# Nanobody design against an HPt domain-containing protein from Desulfatirhabdium butyrativorans

Target sequence: MDFKTIAGNLGLDEEDIVEVAQLFIQTAPGELEKLAQAQRNMDAKLAAEAAHSIKGSSSTLGLDETAKLAQIVVKQGREKDLEGLKSSLPRLIQELQHTVASLSQQIKDRTG

Starting nanobody, numbered sequentially along the chain: EVQLVESGGGLVQAGGSLRLSCVASGITSDFDNMAWYRQPPGNERDWVATIIGHSTFYADSVKGRFTVSRDNAKNTLYLQMNSLEPEDTATYYCWDYNRIIWGQGTLVTVSS

In silico complex, binder last:
């Protein structure tokens, strides 16, 4: 999803979107660490906590797929659905990595 | 395999300066999307500065004192730290947003 589409969906100019995107990007390494730890330890509570933060920030940017996967992990973590988390945690980790790379590239493309 | 190696840490008096380096091994492409984080003793890792393309971003606590830069020809990320304060004491890590990897860390100790 490009910044023009995100800005249009949110009613914000592109400079405001860059600032919000950078906030998402700067928090992602910590959330990735928490998700990886939750996956290794099958820690449902940690999974829900990290996913809840990701859901909030992705929803702000209108990143629907990231927010959808994050909500699945939030729900499964709160319900202690460990079997569901075995499939959803790797999917959310991969989605977050892809989203960070995509947003970073769009910032790069704006500034050269 | 790509590895990030930080260097340049050490003991410095308050008010002093240090320059940190982060060198990638096994890379022939750009370090366009990079960041510095730090972990104070006994605390979580905090964001310090990000460089994405030609755009730079700084945590409020370091603005005006720290400068992030890079030399793509050398696959090296830099952090120039001036006017150092005891609260800057931490292990400093570089992060690659595209490759989703951390460096090993370099310790900075600022004495009063």
């Amino acid at each position: 999803m490009d910044f023009k589409t995100i800005a249009g969906n949110l009613g914000l100019d592109e400079e405001d979107i860059v600032e919000v995107a950078q906030l998402f990007i700067q928090t992602a390494p910590g959330e990735l660490e928490k998700l990886a730890q939750a996956q290794r330890n099958m820690d449902a509570k940690l999974a829900a906590e990290a996913a809840h933060s990701i859901k909030g920030s992705s929803s702000t940017l209108g990143l629907d797929e990231t927010a959808k996967l994050a909500q699945i992990v939030v729900k499964q973590g709160r319900e202690k659905d460990l079997e569901g988390l075995k499939s959803s945690l790797p999917r959310l980790i991969q989605e977050l990595q892809h989203t960070v790379a995509s947003l970073s590239q769009q910032i790069k493309d704006r500034t050269g | 395999e790509v590895q990030l190696v930080e260097s340049g840490g050490g003991l410095v008096q308050a008010g002093g300066s240090l320059r940190l380096s982060c060198v990638a091994s096994g890379i022939t492409s750009d370090f366009d999307n990079m960041a510095w984080y730090r972990q104070p003793p006994g605390n979580e890792r905090d964001w310090v500065a990000t460089i994405i393309g030609h755009s730079t971003f700084y945590a409020d606590s370091v603005k005006g004192r720290f400068t992030v830069s890079r030399d793509n020809a050398k696959n090296t990320l830099y952090l120039q730290m001036n006017s150092l304060e005891p609260e800057d004491t931490a292990t400093y890590y570089c992060w690659d947003y595209n490759r989703i990897i951390w460096g090993q860390g370099t310790l900075v100790t600022v004495s009063s």

All structures and effects below came from computational prediction, and real binding may differ.

## Trial 1: Ile52→Leu

Ile52→Leu in CDR2 was predicted to boost binding and was carried forward. Leucine kept the contacts with the target's Ile107 and Lys108 but gave up Ile25 and Ser104. The benefit may have arisen elsewhere, since the binder's Asn33 and Tyr37 gained hydrogen bonds to the target's Gln105 and Ile25 backbone, respectively.

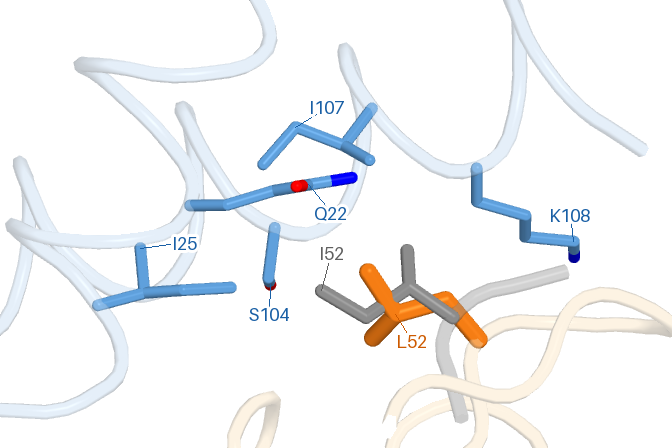
Ile52→Leu, with the old side chain gray, the new one orange, and target residues including Ile25, Ile107 and Lys108 blue. These views use one predicted model apiece and draw its polar contacts as dashes; the text follows the consensus of the predictions, so the two can differ.

## Trial 2: Ser29→Phe, Leu52→Ile and Phe57→Ile

Predicted affinity rose with Ser29→Phe, Leu52→Ile and Phe57→Ile, making this the best design so far. The nanobody shifted: Ile52 now met the target's Ala101 and Ser104, while position 57 left Gln22 for Ser104, Ile107 and Lys108. The binder's Ser55 gained a hydrogen bond to the target's Gln105, and its Asp32 lost a salt bridge to Lys108. Position 29 in CDR1 had no consistent contact before or after. CDR2 may have fitted this helix better, but no single replacement could be credited.

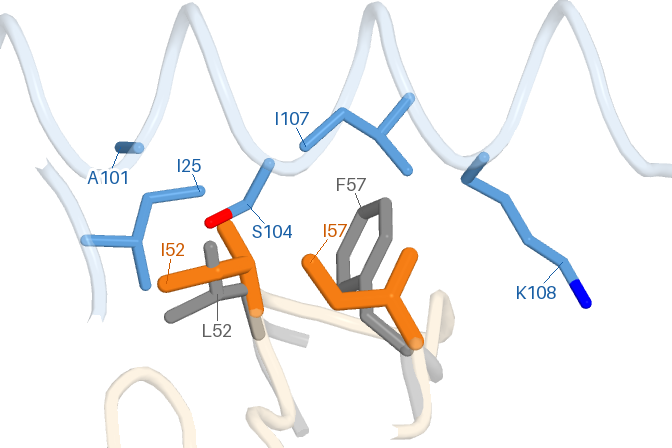
Phe57→Ile and Leu52→Ile near the target's Ala101, Ser104, Ile107 and Lys108, with the old binder overlaid on the new pose.

## Trial 3: Ile52→Val, Tyr58→Phe and Ile100→Leu

Combining Ile52→Val, Tyr58→Phe and Ile100→Leu was predicted to diminish binding. The shorter Val52 kept the target's Ala101 but lost Ser104, and Phe58 lost a faint contact with Gln22. In CDR3, isoleucine had covered the target's Leu32, Glu33 and Ala36, whereas Leu100 reached only Leu32. Thinner packing in both loops was a plausible cause.

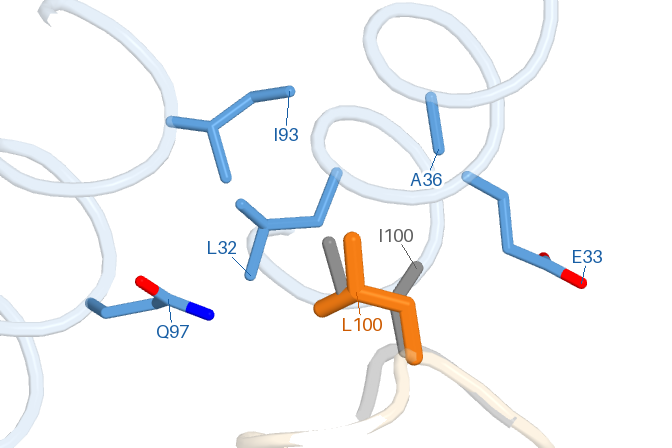
Ile100→Leu beside the target's Leu32, Glu33 and Ala36.

## Trial 4: Thr56→Ile, Ile57→Met and Asn98→Lys

With Thr56→Ile, Ile57→Met and Asn98→Lys, predicted affinity fell sharply. Flexible Met57 lost the target's Ile107, and Lys98 lost the backbone hydrogen bond to its Gln97. Position 56 still only grazed the target's Lys108. These modest changes did not fully explain so large a drop.

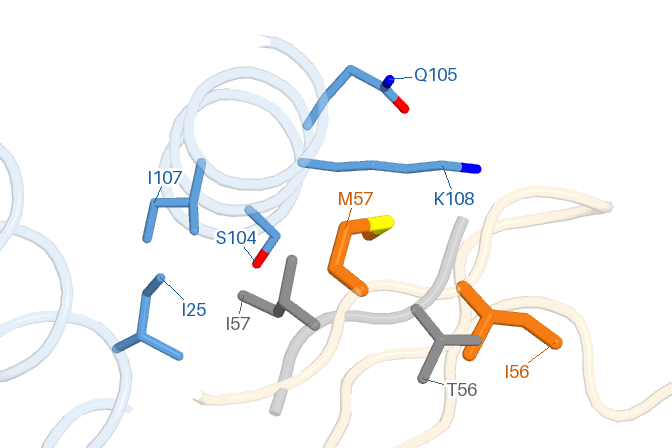
Ile57→Met and Thr56→Ile near the target's Ser104, Ile107 and Lys108.

## Trial 5: Thr50→Trp

Thr50→Trp in CDR2 was predicted to diminish binding greatly. Threonine had only brushed the target's Ile25 and Ser104, while tryptophan pressed against Gln22, Ile25 and Ile107. Despite that added contact, the binder's Ser55 lost its hydrogen bond to the target's Gln105. The bulky ring may have kept the rest of the loop from seating well.

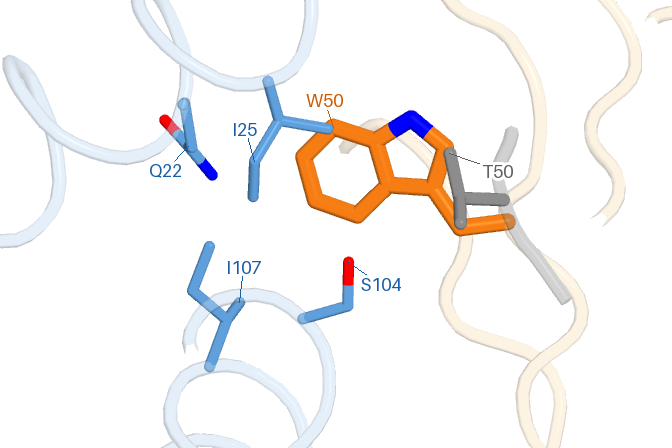
Thr50→Trp among the target's Gln22, Ile25, Ser104 and Ile107.

## Trial 6: Ile52→Leu

Predicted affinity fell when Ile52→Leu was tried on the best design so far. Leucine kept the target's Ala101 but traded Ser104 for Gln105, and the binder's Tyr37 lost its hydrogen bond to the target's Gln26 backbone. The same replacement had helped in trial 1, when it faced Ile107 and Lys108, so the preferred branching probably depended on the pose.

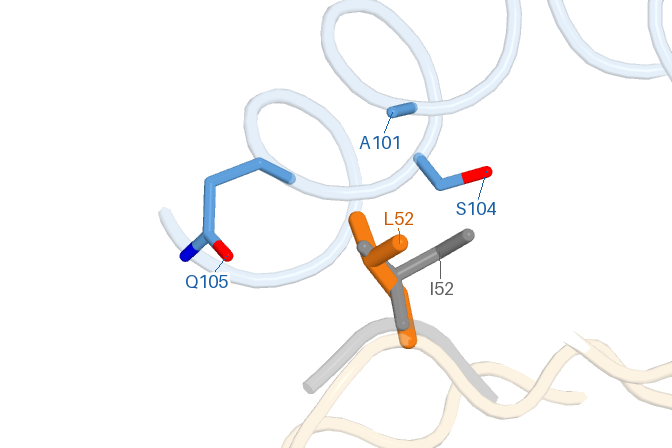
Ile52→Leu beside the target's Ala101, Ser104 and Gln105.

## Trial 7: Thr56→Lys

Thr56→Lys brought a steep fall in predicted affinity. Threonine had sat at the edge of the target's Lys108, whereas lysine found no lasting partner. The nanobody moved, gaining salt bridges elsewhere but losing the contacts of Trp47, Ile52 and Ser55 with the target's Gln22, Ala101 and Gln105, respectively. Repulsion between the two lysines may have disfavored the earlier pose.

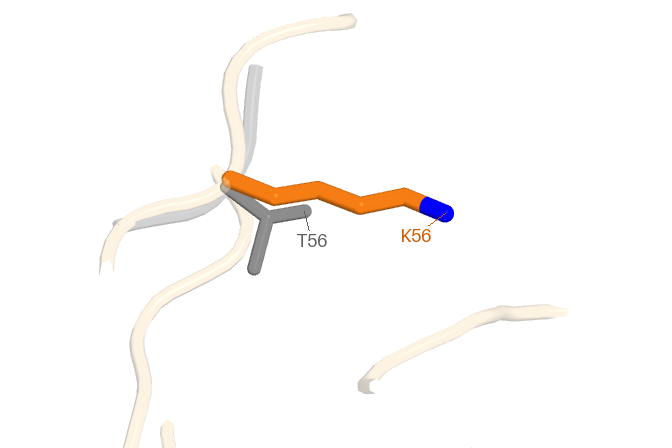
Thr56→Lys, with the old binder overlaid on the new pose and no target residue near enough to draw.

## Trial 8: Thr50→Gln, Ser55→Ala and Asn98→Met

Together, Thr50→Gln, Ser55→Ala and Asn98→Met were predicted to diminish binding. Gln50 gained a hydrogen bond to the target's Ser104, and Met98 kept the backbone bond to Gln97 while adding packing there. Ala55, lacking a hydroxyl, lost the bond to the target's Gln105. That loss may have outweighed the gains, though it was not tested alone.

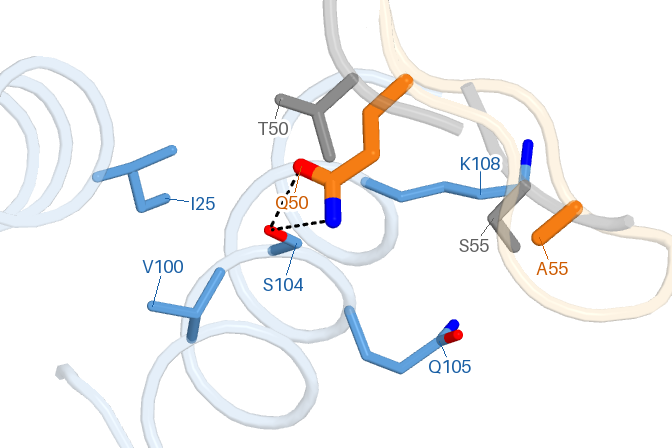
Ser55→Ala and Thr50→Gln near the target's Ser104, Gln105 and Lys108.

## Trial 9: Ser55→Thr

Ser55→Thr raised predicted affinity and became the best design so far. Threonine retained the hydrogen bond to the target's Gln105 and the contact with Lys108, and also nestled against Gln105. In the binder's framework, Arg45 and Trp47 gained backbone hydrogen bonds to the target's Gln26. The extra methyl group probably improved the fit while preserving the useful hydroxyl.

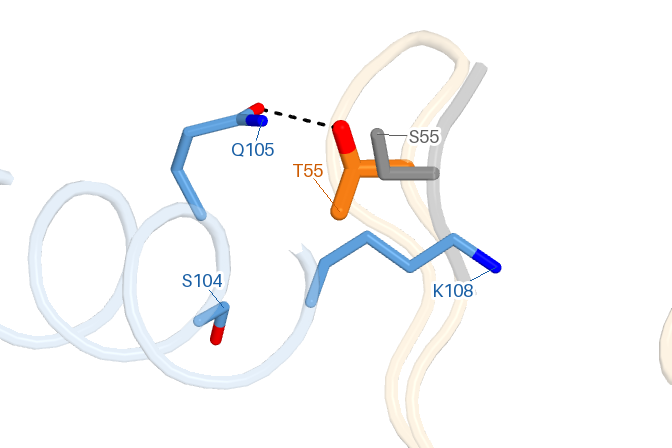
Ser55→Thr beside the target's Gln105 and Lys108.

## Trial 10: Thr55→Asp, Ile57→Pro and Tyr58→Glu

Thr55→Asp, Ile57→Pro and Tyr58→Glu left predicted affinity about level, so Thr55, Ile57 and Tyr58 stayed. Asp55 still hydrogen-bonded to the target's Gln105, while Pro57 lost Ile107, which Glu58 only skimmed. The binder's Tyr37 and Trp47 lost their bonds to the target's Gln26, though its Asp46 gained one. Negative charge near the target's Lys108 may have offset the losses.

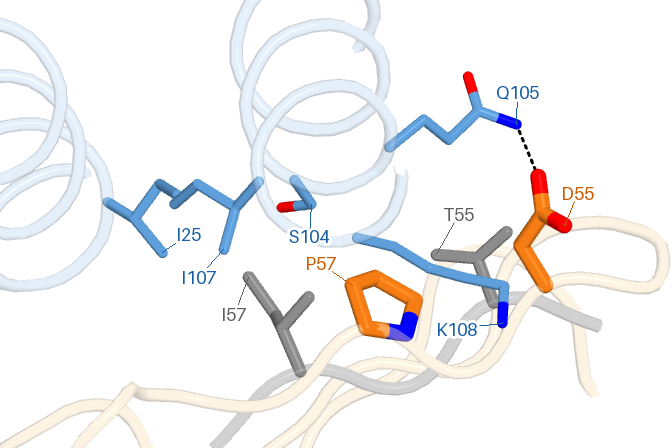
Ile57→Pro and Thr55→Asp near the target's Gln105, Ile107 and Lys108.

## Trial 11: Trp95→Tyr

Predicted affinity dropped heavily with Trp95→Tyr in CDR3. Tryptophan had spanned the target's Pro29, Leu32 and Glu33, but tyrosine reached only Pro29. The pose changed, and the binder's Tyr37 and Arg45 lost hydrogen bonds to the target's Ile25 and Gln26, respectively. The broad double ring seemed to anchor this side of the interface.

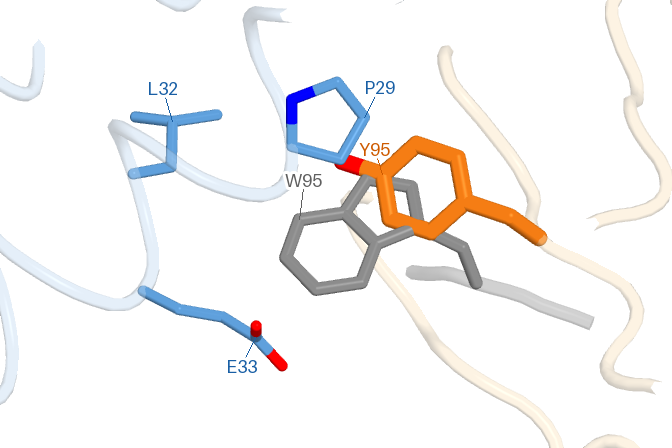
Trp95→Tyr against the target's Pro29, Leu32 and Glu33.

## Trial 12: Thr56→Glu, Asn98→Tyr and Ile100→His

The set Thr56→Glu, Asn98→Tyr and Ile100→His was predicted to diminish binding severely. No reliable placement emerged, so new contacts could not be read. A polar histidine may have suited the target's Leu32 and Ala36 poorly compared with isoleucine, but the three effects were not separable here.

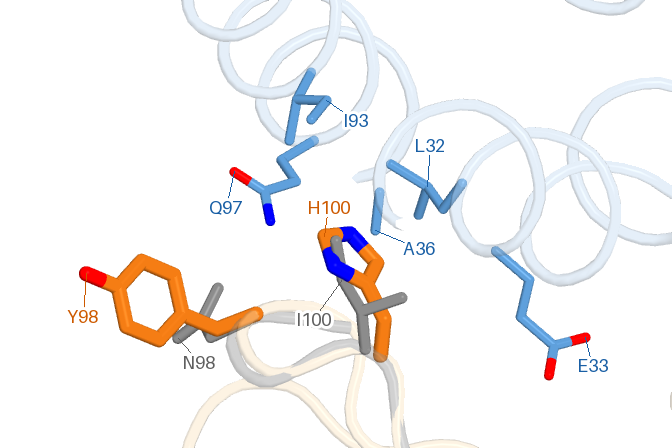
Ile100→His and Asn98→Tyr near the target's Leu32, Ala36 and Gln97, with the variant overlaid on the earlier design's pose.

## Trial 13: Tyr97→Ile

Tyr97→Ile in CDR3 caused a large fall in predicted affinity. Tyrosine had rested against the target's Val100 and made a backbone hydrogen bond to its Gln97. With isoleucine, the nanobody's position became uncertain, suggesting that a greasy side chain alone could not replace tyrosine's shape and reach.

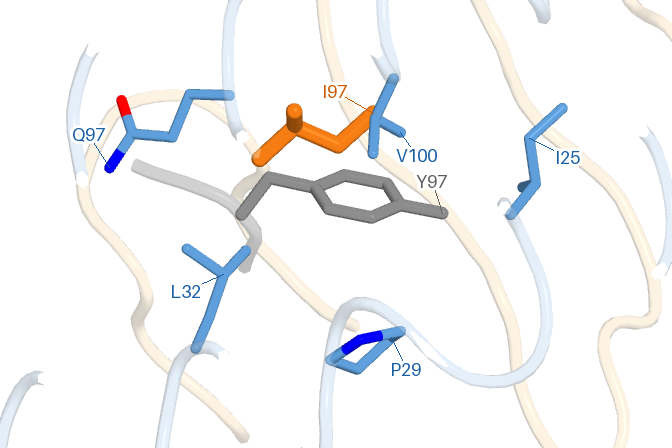
Tyr97→Ile near the target's Ile25, Pro29, Gln97 and Val100.

## Trial 14: Ile100→Thr

Ile100→Thr was predicted to diminish binding. Threonine kept the target's Leu32 but lost Glu33 and Ala36, as leucine had in trial 3, and the binder's Asn98 lost its backbone bond to the target's Gln97. Threonine branches like isoleucine but is shorter and more polar, so it probably covered this patch less well.

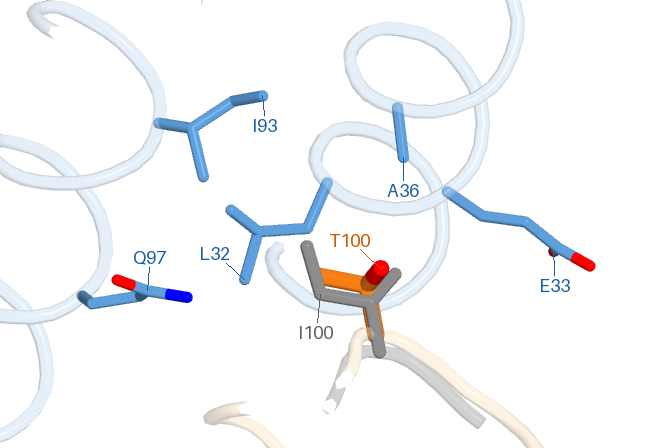
Ile100→Thr beside the target's Leu32, Glu33 and Ala36.

## Trial 15: Asn98→Arg

Predicted affinity hardly moved with Asn98→Arg, and asparagine was retained. The backbone hydrogen bond to the target's Gln97 gave way to a glancing contact, while the binder's Ile52 picked up the target's Val100. That bond thus appeared dispensable, and its loss was unlikely to explain trials 4 or 14 by itself.

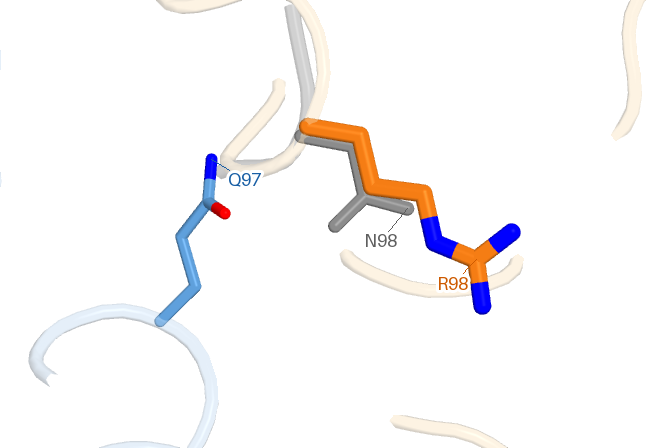
Asn98→Arg next to the target's Gln97.

## Trial 16: Tyr97→Phe, Asn98→Met and Ile100→Leu

Tyr97→Phe, Asn98→Met and Ile100→Leu together sent predicted affinity far down. The original residues had met the target's Gln97, Val100 and the patch around Leu32, but the variant had no trustworthy binding position. Losing tyrosine's hydroxyl may have mattered, although the other two replacements had also appeared in designs predicted to bind more weakly.

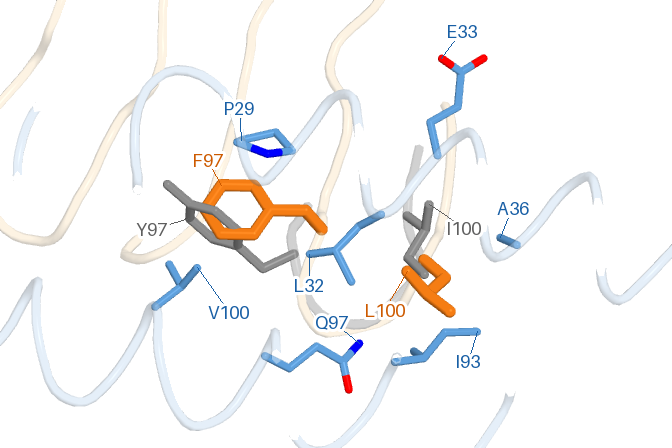
Tyr97→Phe and Ile100→Leu near the target's Leu32, Ala36, Gln97 and Val100.

## Trial 17: Tyr97→His

Tyr97→His was predicted to diminish binding substantially. Histidine lay against the target's Ile25 and Pro29 instead of Gln97 and Val100. The nanobody repositioned, and its Tyr37 and Arg45 lost their bonds to the target's Ile25 and Gln26. As in trial 11, a smaller ring seemed unable to hold the pose, and the return of the salt bridge from the binder's Asp32 to the target's Lys108 did not compensate.

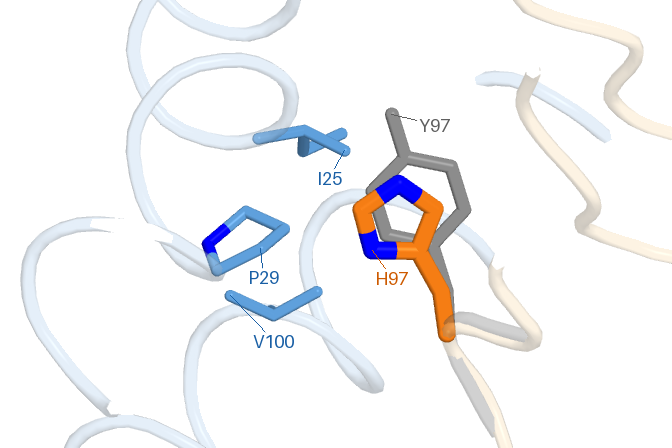
Tyr97→His near the target's Ile25, Pro29 and Val100, with the old binder overlaid on the new pose.

## Trial 18: Thr56→Glu

Thr56→Glu made little difference to predicted affinity and was not kept. Like threonine, glutamate only brushed the target's Lys108, forming no salt bridge. Its tolerance fitted the idea that positive charge was the trouble in trial 7, and pointed toward the CDR3 replacements in trial 12.

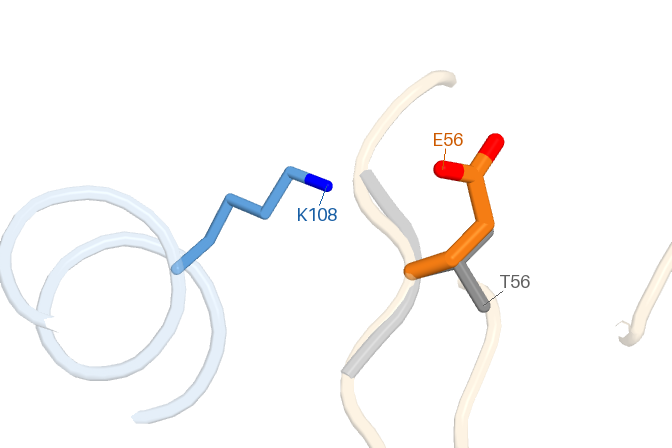
Thr56→Glu near the target's Lys108.

## Trial 19: Thr50→Asp, Thr56→Arg and Tyr97→Leu

Predicted affinity plunged with Thr50→Asp, Thr56→Arg and Tyr97→Leu. The model could not place this variant with confidence. It removed the binder's Tyr97 and put positive charge at position 56, both changes of a kind that had been costly alone, leaving Asp50's share unknown.

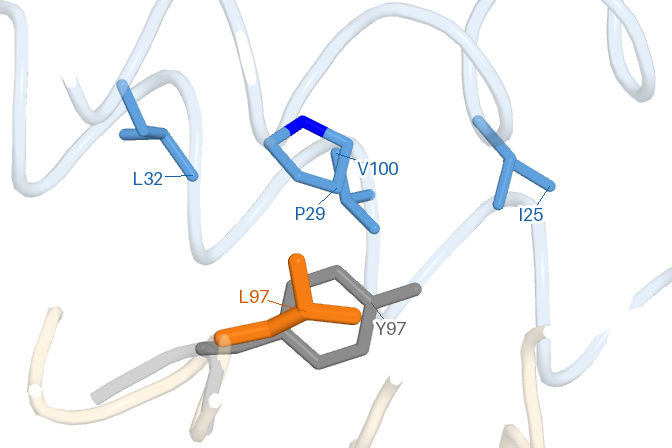
Tyr97→Leu near the target's Ile25, Pro29, Leu32 and Val100.

## What the predictions favor

The best design overall came from trial 9 and differed from the start by Ser29→Phe, Ser55→Thr and Phe57→Ile. Its interface was modelled confidently, and its predicted affinity was far higher than the starting nanobody's.

Final sequence: EVQLVESGGGLVQAGGSLRLSCVASGITFDFDNMAWYRQPPGNERDWVATIIGHTTIYADSVKGRFTVSRDNAKNTLYLQMNSLEPEDTATYYCWDYNRIIWGQGTLVTVSS

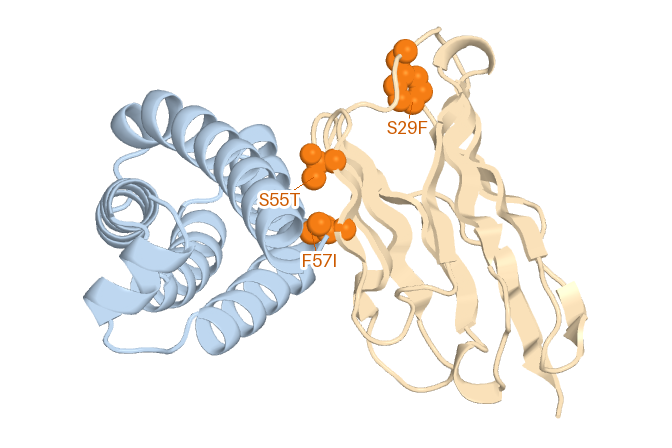
The whole final complex, with the target pale blue, the binder pale orange, and side chains that differ from the start as orange spheres.

The predictions favored a binder bridging two helical stretches of the target. Along the target's Gln22 to Ala36, framework residues Tyr37, Arg45 and Trp47 supplied hydrogen bonds around Ile25 and Gln26, and Trp102 met Pro29 and Glu33. Here the target preferred a broad tryptophan at binder position 95 and a hydrophobic isoleucine at 100.

Along the target's Gln97 to Lys108, the predictions favored tyrosine at binder position 97 against Val100, isoleucine at 52 against Ala101, and a small hydrogen-bonding residue at 55, with threonine ahead of serine, for Gln105. Isoleucine at 57 covered the target's Ser104, Ile107 and Lys108, though its contribution was never isolated. The binder tolerated glutamate at 56 and arginine at 98.

The changes to avoid, according to the predictions, were smaller side chains at binder positions 95, 97 and 100, tryptophan's bulk at 50, and positive charge at 56 beside the target's Lys108.